# Exploring a minibinder's interface with YgiV

The target is YgiV, a probable bacterial transcriptional regulator: MTNLTLDVNIIDFPSIPVAMLPHRCSPELLNYSVAKFIMWRKETGLSPVNQSQTFGVAWDDPATTAPEAFRFDICGSVSEPIPDNRYGVSNGELTGGRYAVARHVGELDDISHTVWGIIRHWLPASGEKMRKAPILFHYTNLAEGVTEQRLETDVYVPLA

The starting design is an 85-residue minibinder: MKELMKRFRETDDPKEMKDLALQMAKKFGVKNLESFREIFEEKLEAASDGEGELSEEQKEDLFLSAMAAESAKTGKKFIIIFFPN

Modelled complex:
């Protein structure tokens, strides 16, 4: 088996206005929040998946964080203000700046391997330092209806 | 989808509620509609054993919970359903 080496690139990420649904409970309940965001998305059409970018914002490592303290944001890019709504979706912004980026191909359950590949392997060798900011997931091909094995997700680790 | 969701929130007829939920799930791109149907029906019956009619929020929670439960049947902790709108 070929040992896969991460192809990590440093990117100057632009600030992006987003519709944001905060998830502030157990990661085991994340699918409920995702379904709620999808319901909002389908009802309003303000961040359609086929014409917008979709991001996850991870503030905490689910493996080491108490479930009740876990923070994750579900985001979709927008060009308009978000009206008041019963879903709890509001305006937010993904912070621009320098990020180390690598592509994760496949099931999202394995994405921690890519995250740690950047943080534990690439980062020490690079001479870069991580900035105190969340990790971003850019879900690049959701609109294509691909299988979980073909999902392509860019992992953004914030750099100082 | 907006009209389906409005009617779903407004109806008190269990048969119409199930039919609308299935139509909504189909438009959300739910992979296994029969599994969704079974889960939704079980949740609706459990909720209907309580007092009175379901609120709009309760109906939405039943739908969202059924979608989340269907997506979680693979045992994945971090399953995201972002199928085309």
């Amino acid at each position: 088996m070929t040992n896969l080496t991460l192809d990590v690139n440093i990117i100057d990420f632009p600030s992006i206005p987003v519709a944001m649904l905060p998830h502030r409970c157990s990661p085991e309940l994340l699918n409920y929040s995702v379904a709620k965001f999808i319901m909002w998305r389908k009802e309003t059409g303000l961040s359609p998946v086929n014409q917008s970018q979709t991001f996850g914002v991870a503030w905490d490592d689910p493996a080491t964080t108490a479930p009740e303290a876990f923070r994750f944001d579900i985001c979709g890019s927008v060009s308009e203000p978000i009206p008041d709504n019963r879903y709890g979706v509001s305006n937010g912004e993904l912070t621009g700046g320098r990020y180390a980026v690598a592509r994760h191909v496949g099931e999202l359950d394995d994405i921690s391997h890519t995250v740690w590949g950047i943080i534990r392997h690439w980062l020490p060798a690079s001479g870069e330092k991580m900035r105190k900011a969340p990790i971003l997931f850019h879900y690049t091909n959701l609109a294509e209806g691909v299988t979980e094995q073909r999902l392509e997700t860019d992992v953004y680790v914030p750099l100082a | 989808m907006k009209e389906l969701m409005k009617r779903f929130r407004e109806t008190d007829d269990p048969k119409e509620m199930k039919d609308l939920a299935l139509q909504m799930a189909k438009k959300f791109g739910v992979k296994n509609l029969e599994s969704f149907r079974e889960i939704f029906e079980e949740k609706l019956e459990a909720a209907s054993d309580g007092e009175g009619e379901l609120s709009e929020e309760q109906k939405e929670d039943l739908f969202l919970s059924a979608m989340a439960a269907e997506s979680a049947k693979t045992g994945k902790k971090f399953i995201i359903i972002f199928f085309p709108n």

The site centers on a helical stretch of YgiV from L30 to E43, with R86 and Y87 in a nearby loop. The binder meets it with helices 1, 2 and 4 and a C-terminal loop.

Nothing here is measured in a lab: all structures and outcomes are computed predictions. Each variant is built on and compared with the template, the best design so far. Replacements always refer to the binder.

## 1. F78Y

F78, in the binder's C-terminal loop, rests against target L30 and F72. Due to F78Y, the predicted interaction is undermined. The binder shifts, and its tyrosine only grazes L30. The added hydroxyl probably suits this greasy patch poorly.

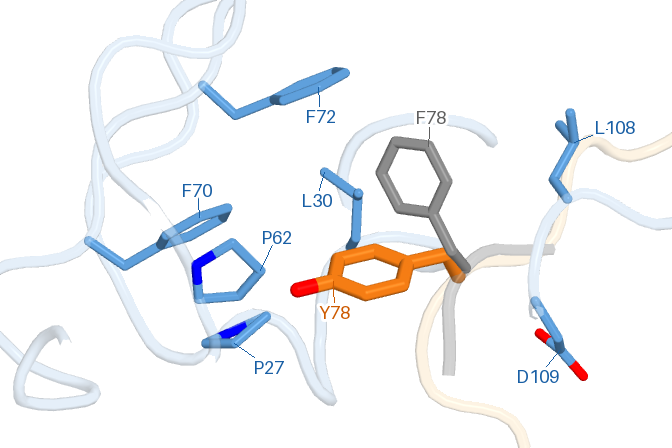
F78Y near target L30 and F72, with the old side chain gray, the new one orange and target residues blue. Dashes in these pictures mark polar contacts in a single prediction; the discussion ignores those that don't recur across predictions.

## 2. A68P

A68, in helix 4, lies against target N31 and Y32. The verdict on A68P is sharply reduced predicted binding. No reliable placement emerges. Proline lacks the backbone NH needed for helical hydrogen bonding, so it likely distorts the helix.

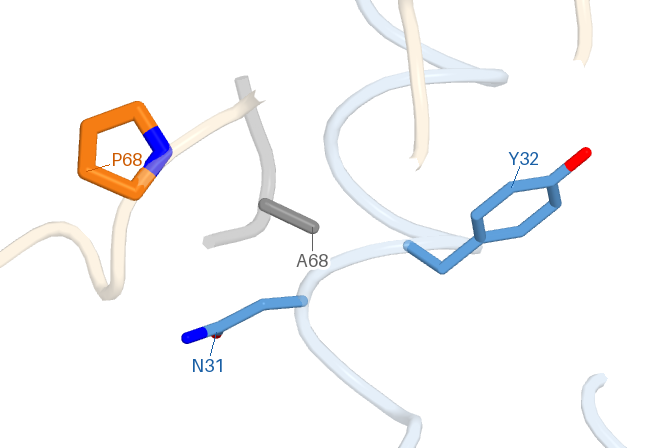
A68P, laid onto the earlier pose, beside target N31 and Y32.

## 3. D61L

D61, also in helix 4, hydrogen-bonds to target Y32. The D61L variant's predicted affinity sinks below the template's. Its position on the target becomes uncertain, plausibly because leucine cannot make that bond.

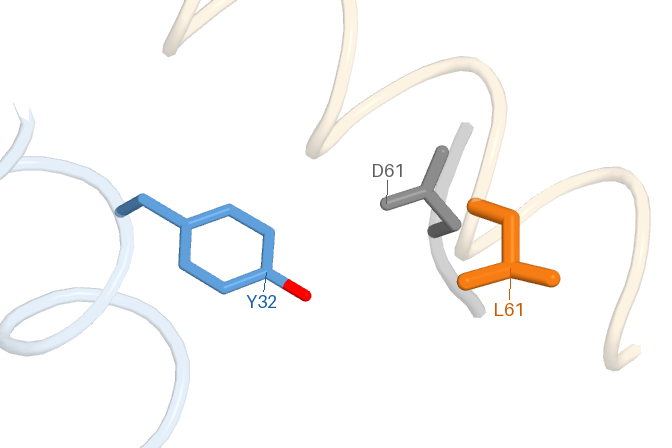
D61L beside target Y32.

## 4. I80K

The binder's loop residue I80 just brushes target N31 and L108. With I80K, the modelled interaction is essentially undisturbed. The binder shifts and lysine finds no lasting partner, suggesting that this side chain matters little. The template stays.

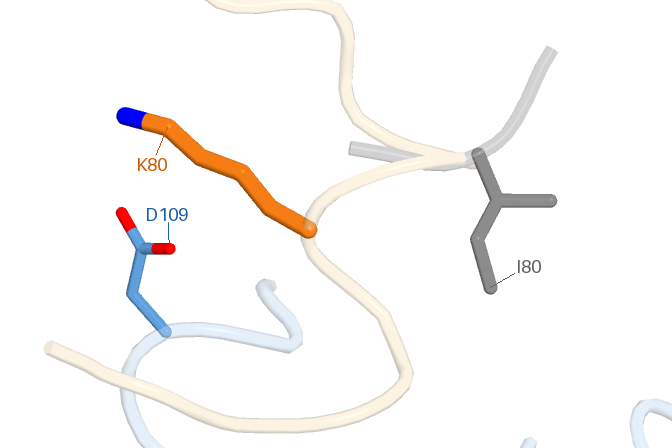
I80K near target D109, with the old binder laid onto the new pose.

## 5. K76R and F82L

In the same loop, K76 forms salt bridges with target E107 and D109, while F82 has no consistent target contact. The verdict on the pair is roughly unchanged predicted binding.

R76 pairs with target E148 instead, L82 skims target I38 and L142, and binder S71 loses its hydrogen bond to target N31. Gains and losses may cancel, and neither replacement is kept.

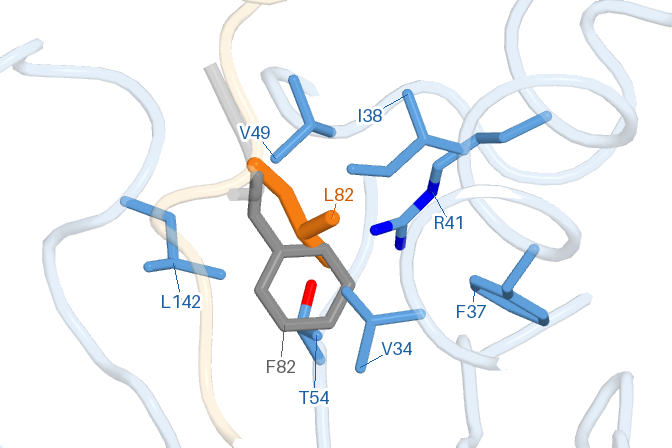
F82L near target V34, I38 and L142.

## 6. E60A

E60, in helix 4, leans on target R86 and forms a salt bridge with it. The E60A variant's computed affinity falls below the template's. The binder moves, and alanine makes only glancing contact with target M39 and R86. Losing the charge pair is the likely cost.

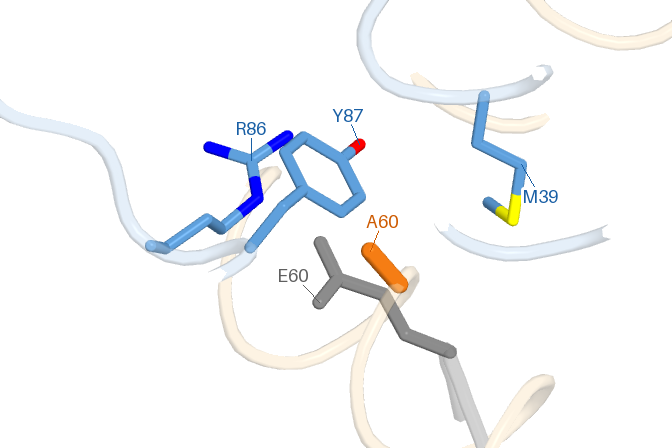
E60A near target M39, R86 and Y87.

## 7. L64M

L64, in helix 4, nestles among target Y32, A35, K36 and M39. Due to L64M, the predicted interaction is weakened. The binder has no dependable placement. Methionine is also hydrophobic, but its slender, flexible chain may fill this space less firmly.

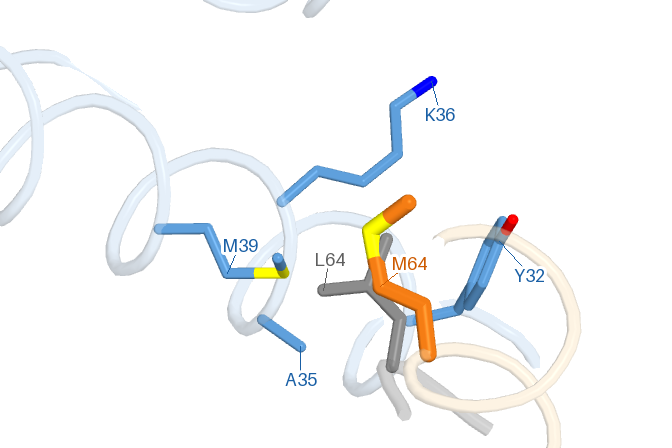
L64M among target Y32, A35, K36 and M39.

## 8. E60K

This variant reverses the charge of E60, the partner of target R86. The verdict on E60K is reduced predicted binding. The binding geometry becomes uncertain. Lysine should repel arginine, and together with E60A, this suggests that the negative charge matters.

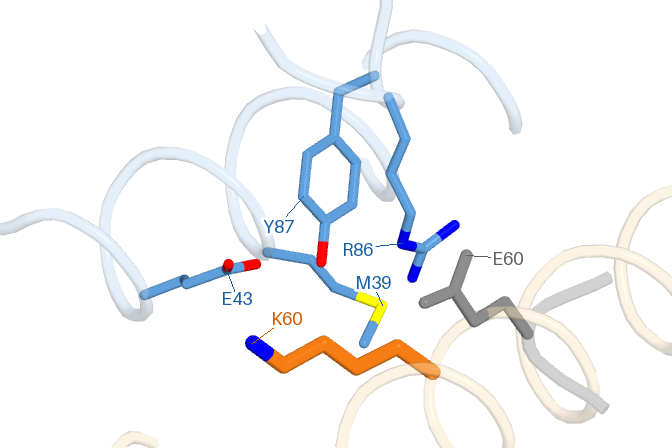
E60K near target E43, R86 and Y87.

## 9. D61W and F78Y

These replacements alter D61, which hydrogen-bonds to target Y32, and F78, which touches target L30 and F72. The variant's predicted affinity drops below the template's. No trustworthy pose results. F78Y is already unfavorable alone, so tryptophan's share is unknown, though it too removes the carboxylate facing Y32.

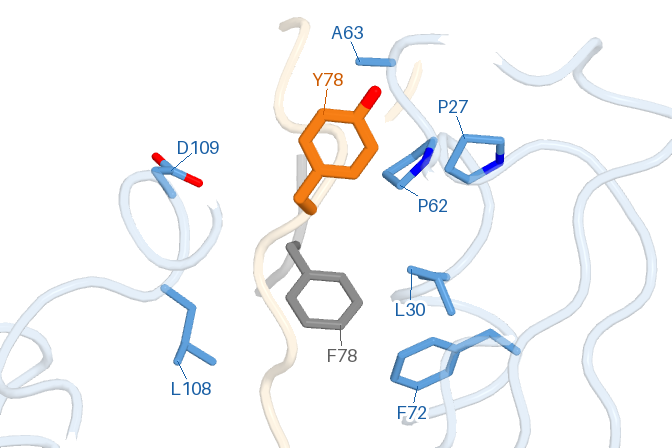
F78Y, from the double variant, near target L30 and F72.

## 10. N85E

N85, the binder's C-terminal residue, has no regular target partner. With N85E, the computed interaction holds about steady. Glutamate only grazes target K42 and V49, probably too loosely to matter, and a new salt bridge from binder K76 to target E148 brings no clear benefit. The template stays.

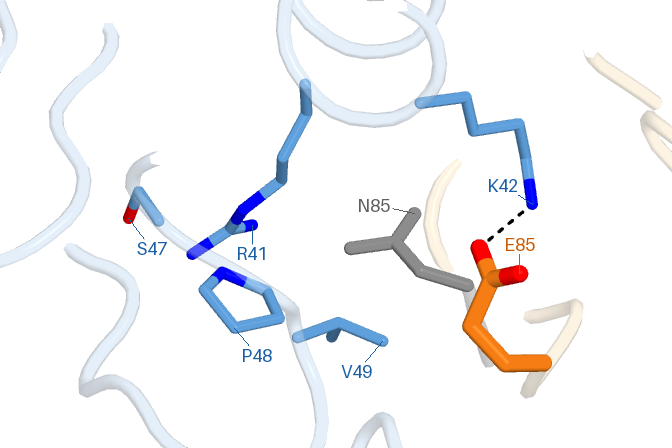
N85E near target R41, K42 and V49.

## 11. I79F

The binder's loop residue I79 lightly touches target N31 and V34. The verdict on I79F is essentially unchanged predicted binding, so it is not kept. In a shifted pose, phenylalanine presses on both residues and its backbone hydrogen-bonds to N31. The contacts do not explain why this brings no gain.

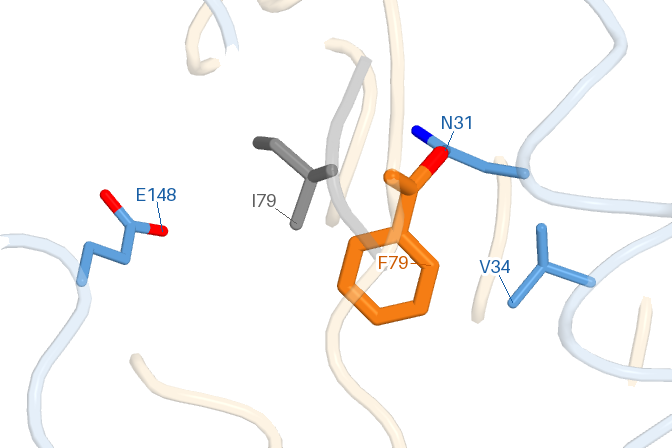
I79F near target N31, V34 and E148.

## 12. F28M

F28, in helix 2, sits against target I38, M39 and K42. The F28M variant's predicted affinity rises above the template's, and it becomes the new template.

Methionine keeps those neighbors and also reaches target A35. The binder shifts, and its K76 gains a salt bridge with target E148. A flexible chain may follow this part of the target helix better than a rigid ring.

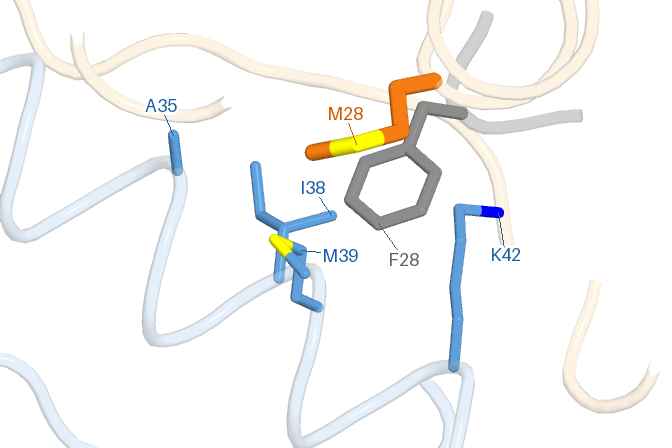
F28M against target A35, I38, M39 and K42.

## 13. I81L

I81, in the binder's C-terminal loop, makes no persistent target contact. Due to I81L, the modelled interaction is reinforced, and the replacement joins F28M in the template.

Leucine only brushes target L108. Elsewhere, the backbone of binder K27 gains a hydrogen bond to target K42, while binder S71 loses its packing against target N31. These small changes offer no clear explanation.

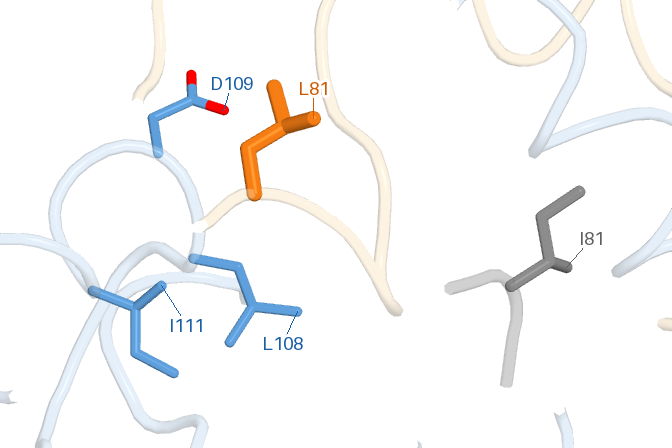
I81L near target L108, D109 and I111, with the old binder laid onto the new pose.

## 14. L64F and I80S

L64 contacts target Y32, A35, K36 and M39, whereas I80 has no steady partner in this template. The verdict on the pair is improved predicted binding, and both are carried forward.

F64 keeps leucine's neighbors and adds target Y87, while S80 stays disengaged. Binder M1 and M24 now reach target M39, and binder S65 meets target Y32, although the salt bridge from binder R9 to target E43 disappears. A broad, rigid ring may fill the space better than leucine or methionine, but neither replacement is tested alone.

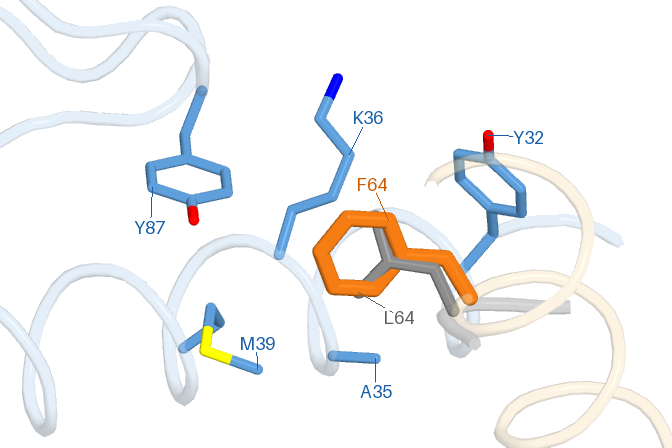
L64F among target Y32, A35, K36, M39 and Y87.

## 15. M5L and A68G

M5, in helix 1, touches target M39, and A68 lies against target N31 and Y32. This variant's predicted affinity sinks far below the template's, so neither replacement is kept.

L5 retains M39 and adds target E43, and binder R9 regains its salt bridge to E43. However, G68 hardly reaches its neighbors, and binder M24 loses M39. Glycine removes a packing methyl group and, like proline, favors helices poorly. That makes it the likelier cause, though M5L may contribute.

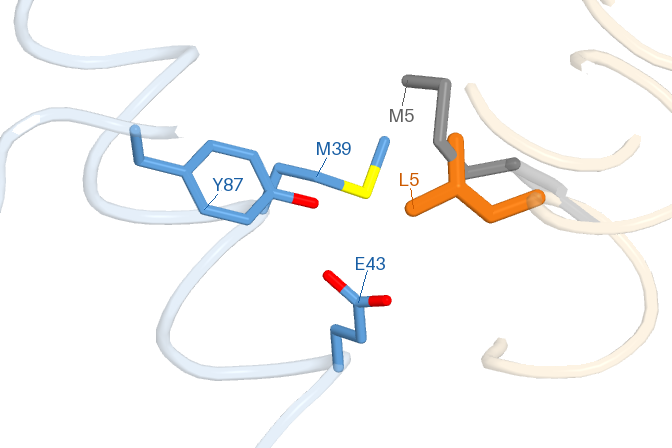
M5L near target M39, E43 and Y87.

## What the predictions favor

The best design carries F28M, L64F, I80S and I81L. It has a confidently modelled interface and is predicted to bind far better than the start.

Its sequence is: MKELMKRFRETDDPKEMKDLALQMAKKMGVKNLESFREIFEEKLEAASDGEGELSEEQKEDLFFSAMAAESAKTGKKFISLFFPN

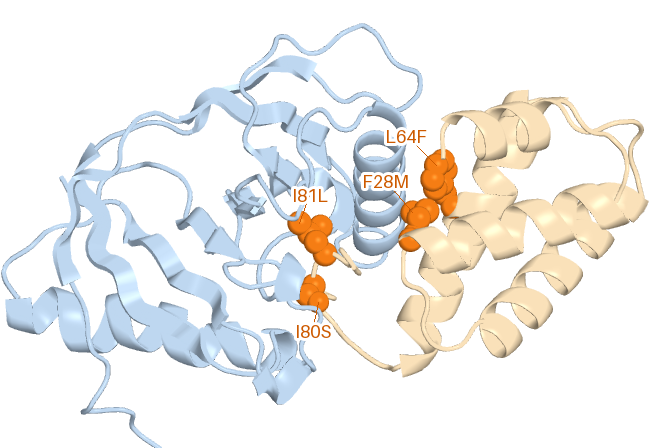
The final complex, with the target pale blue, the binder pale orange and side chains that differ from the start as orange spheres.

The predictions favor hydrophobic coverage of target A35, I38 and M39, with binder M1, M5, M24, M28, F63 and F64 gathered around M39. Shape seems to matter: flexible methionine is preferred at binder position 28 but disfavored at 64, where the best design has phenylalanine.

Around this core, they favor an acid at binder position 60 for target R86, a hydrogen-bonding aspartate at 61 for target Y32, and a small, helix-friendly alanine at 68. In the binder's loop, phenylalanine beats tyrosine at 78 and leucine beats isoleucine at 81, while 80 and 85 appear tolerant.

The changes to avoid, by these predictions, are removing or reversing the charge at 60, making 61 hydrophobic, and putting proline, or probably glycine, at 68.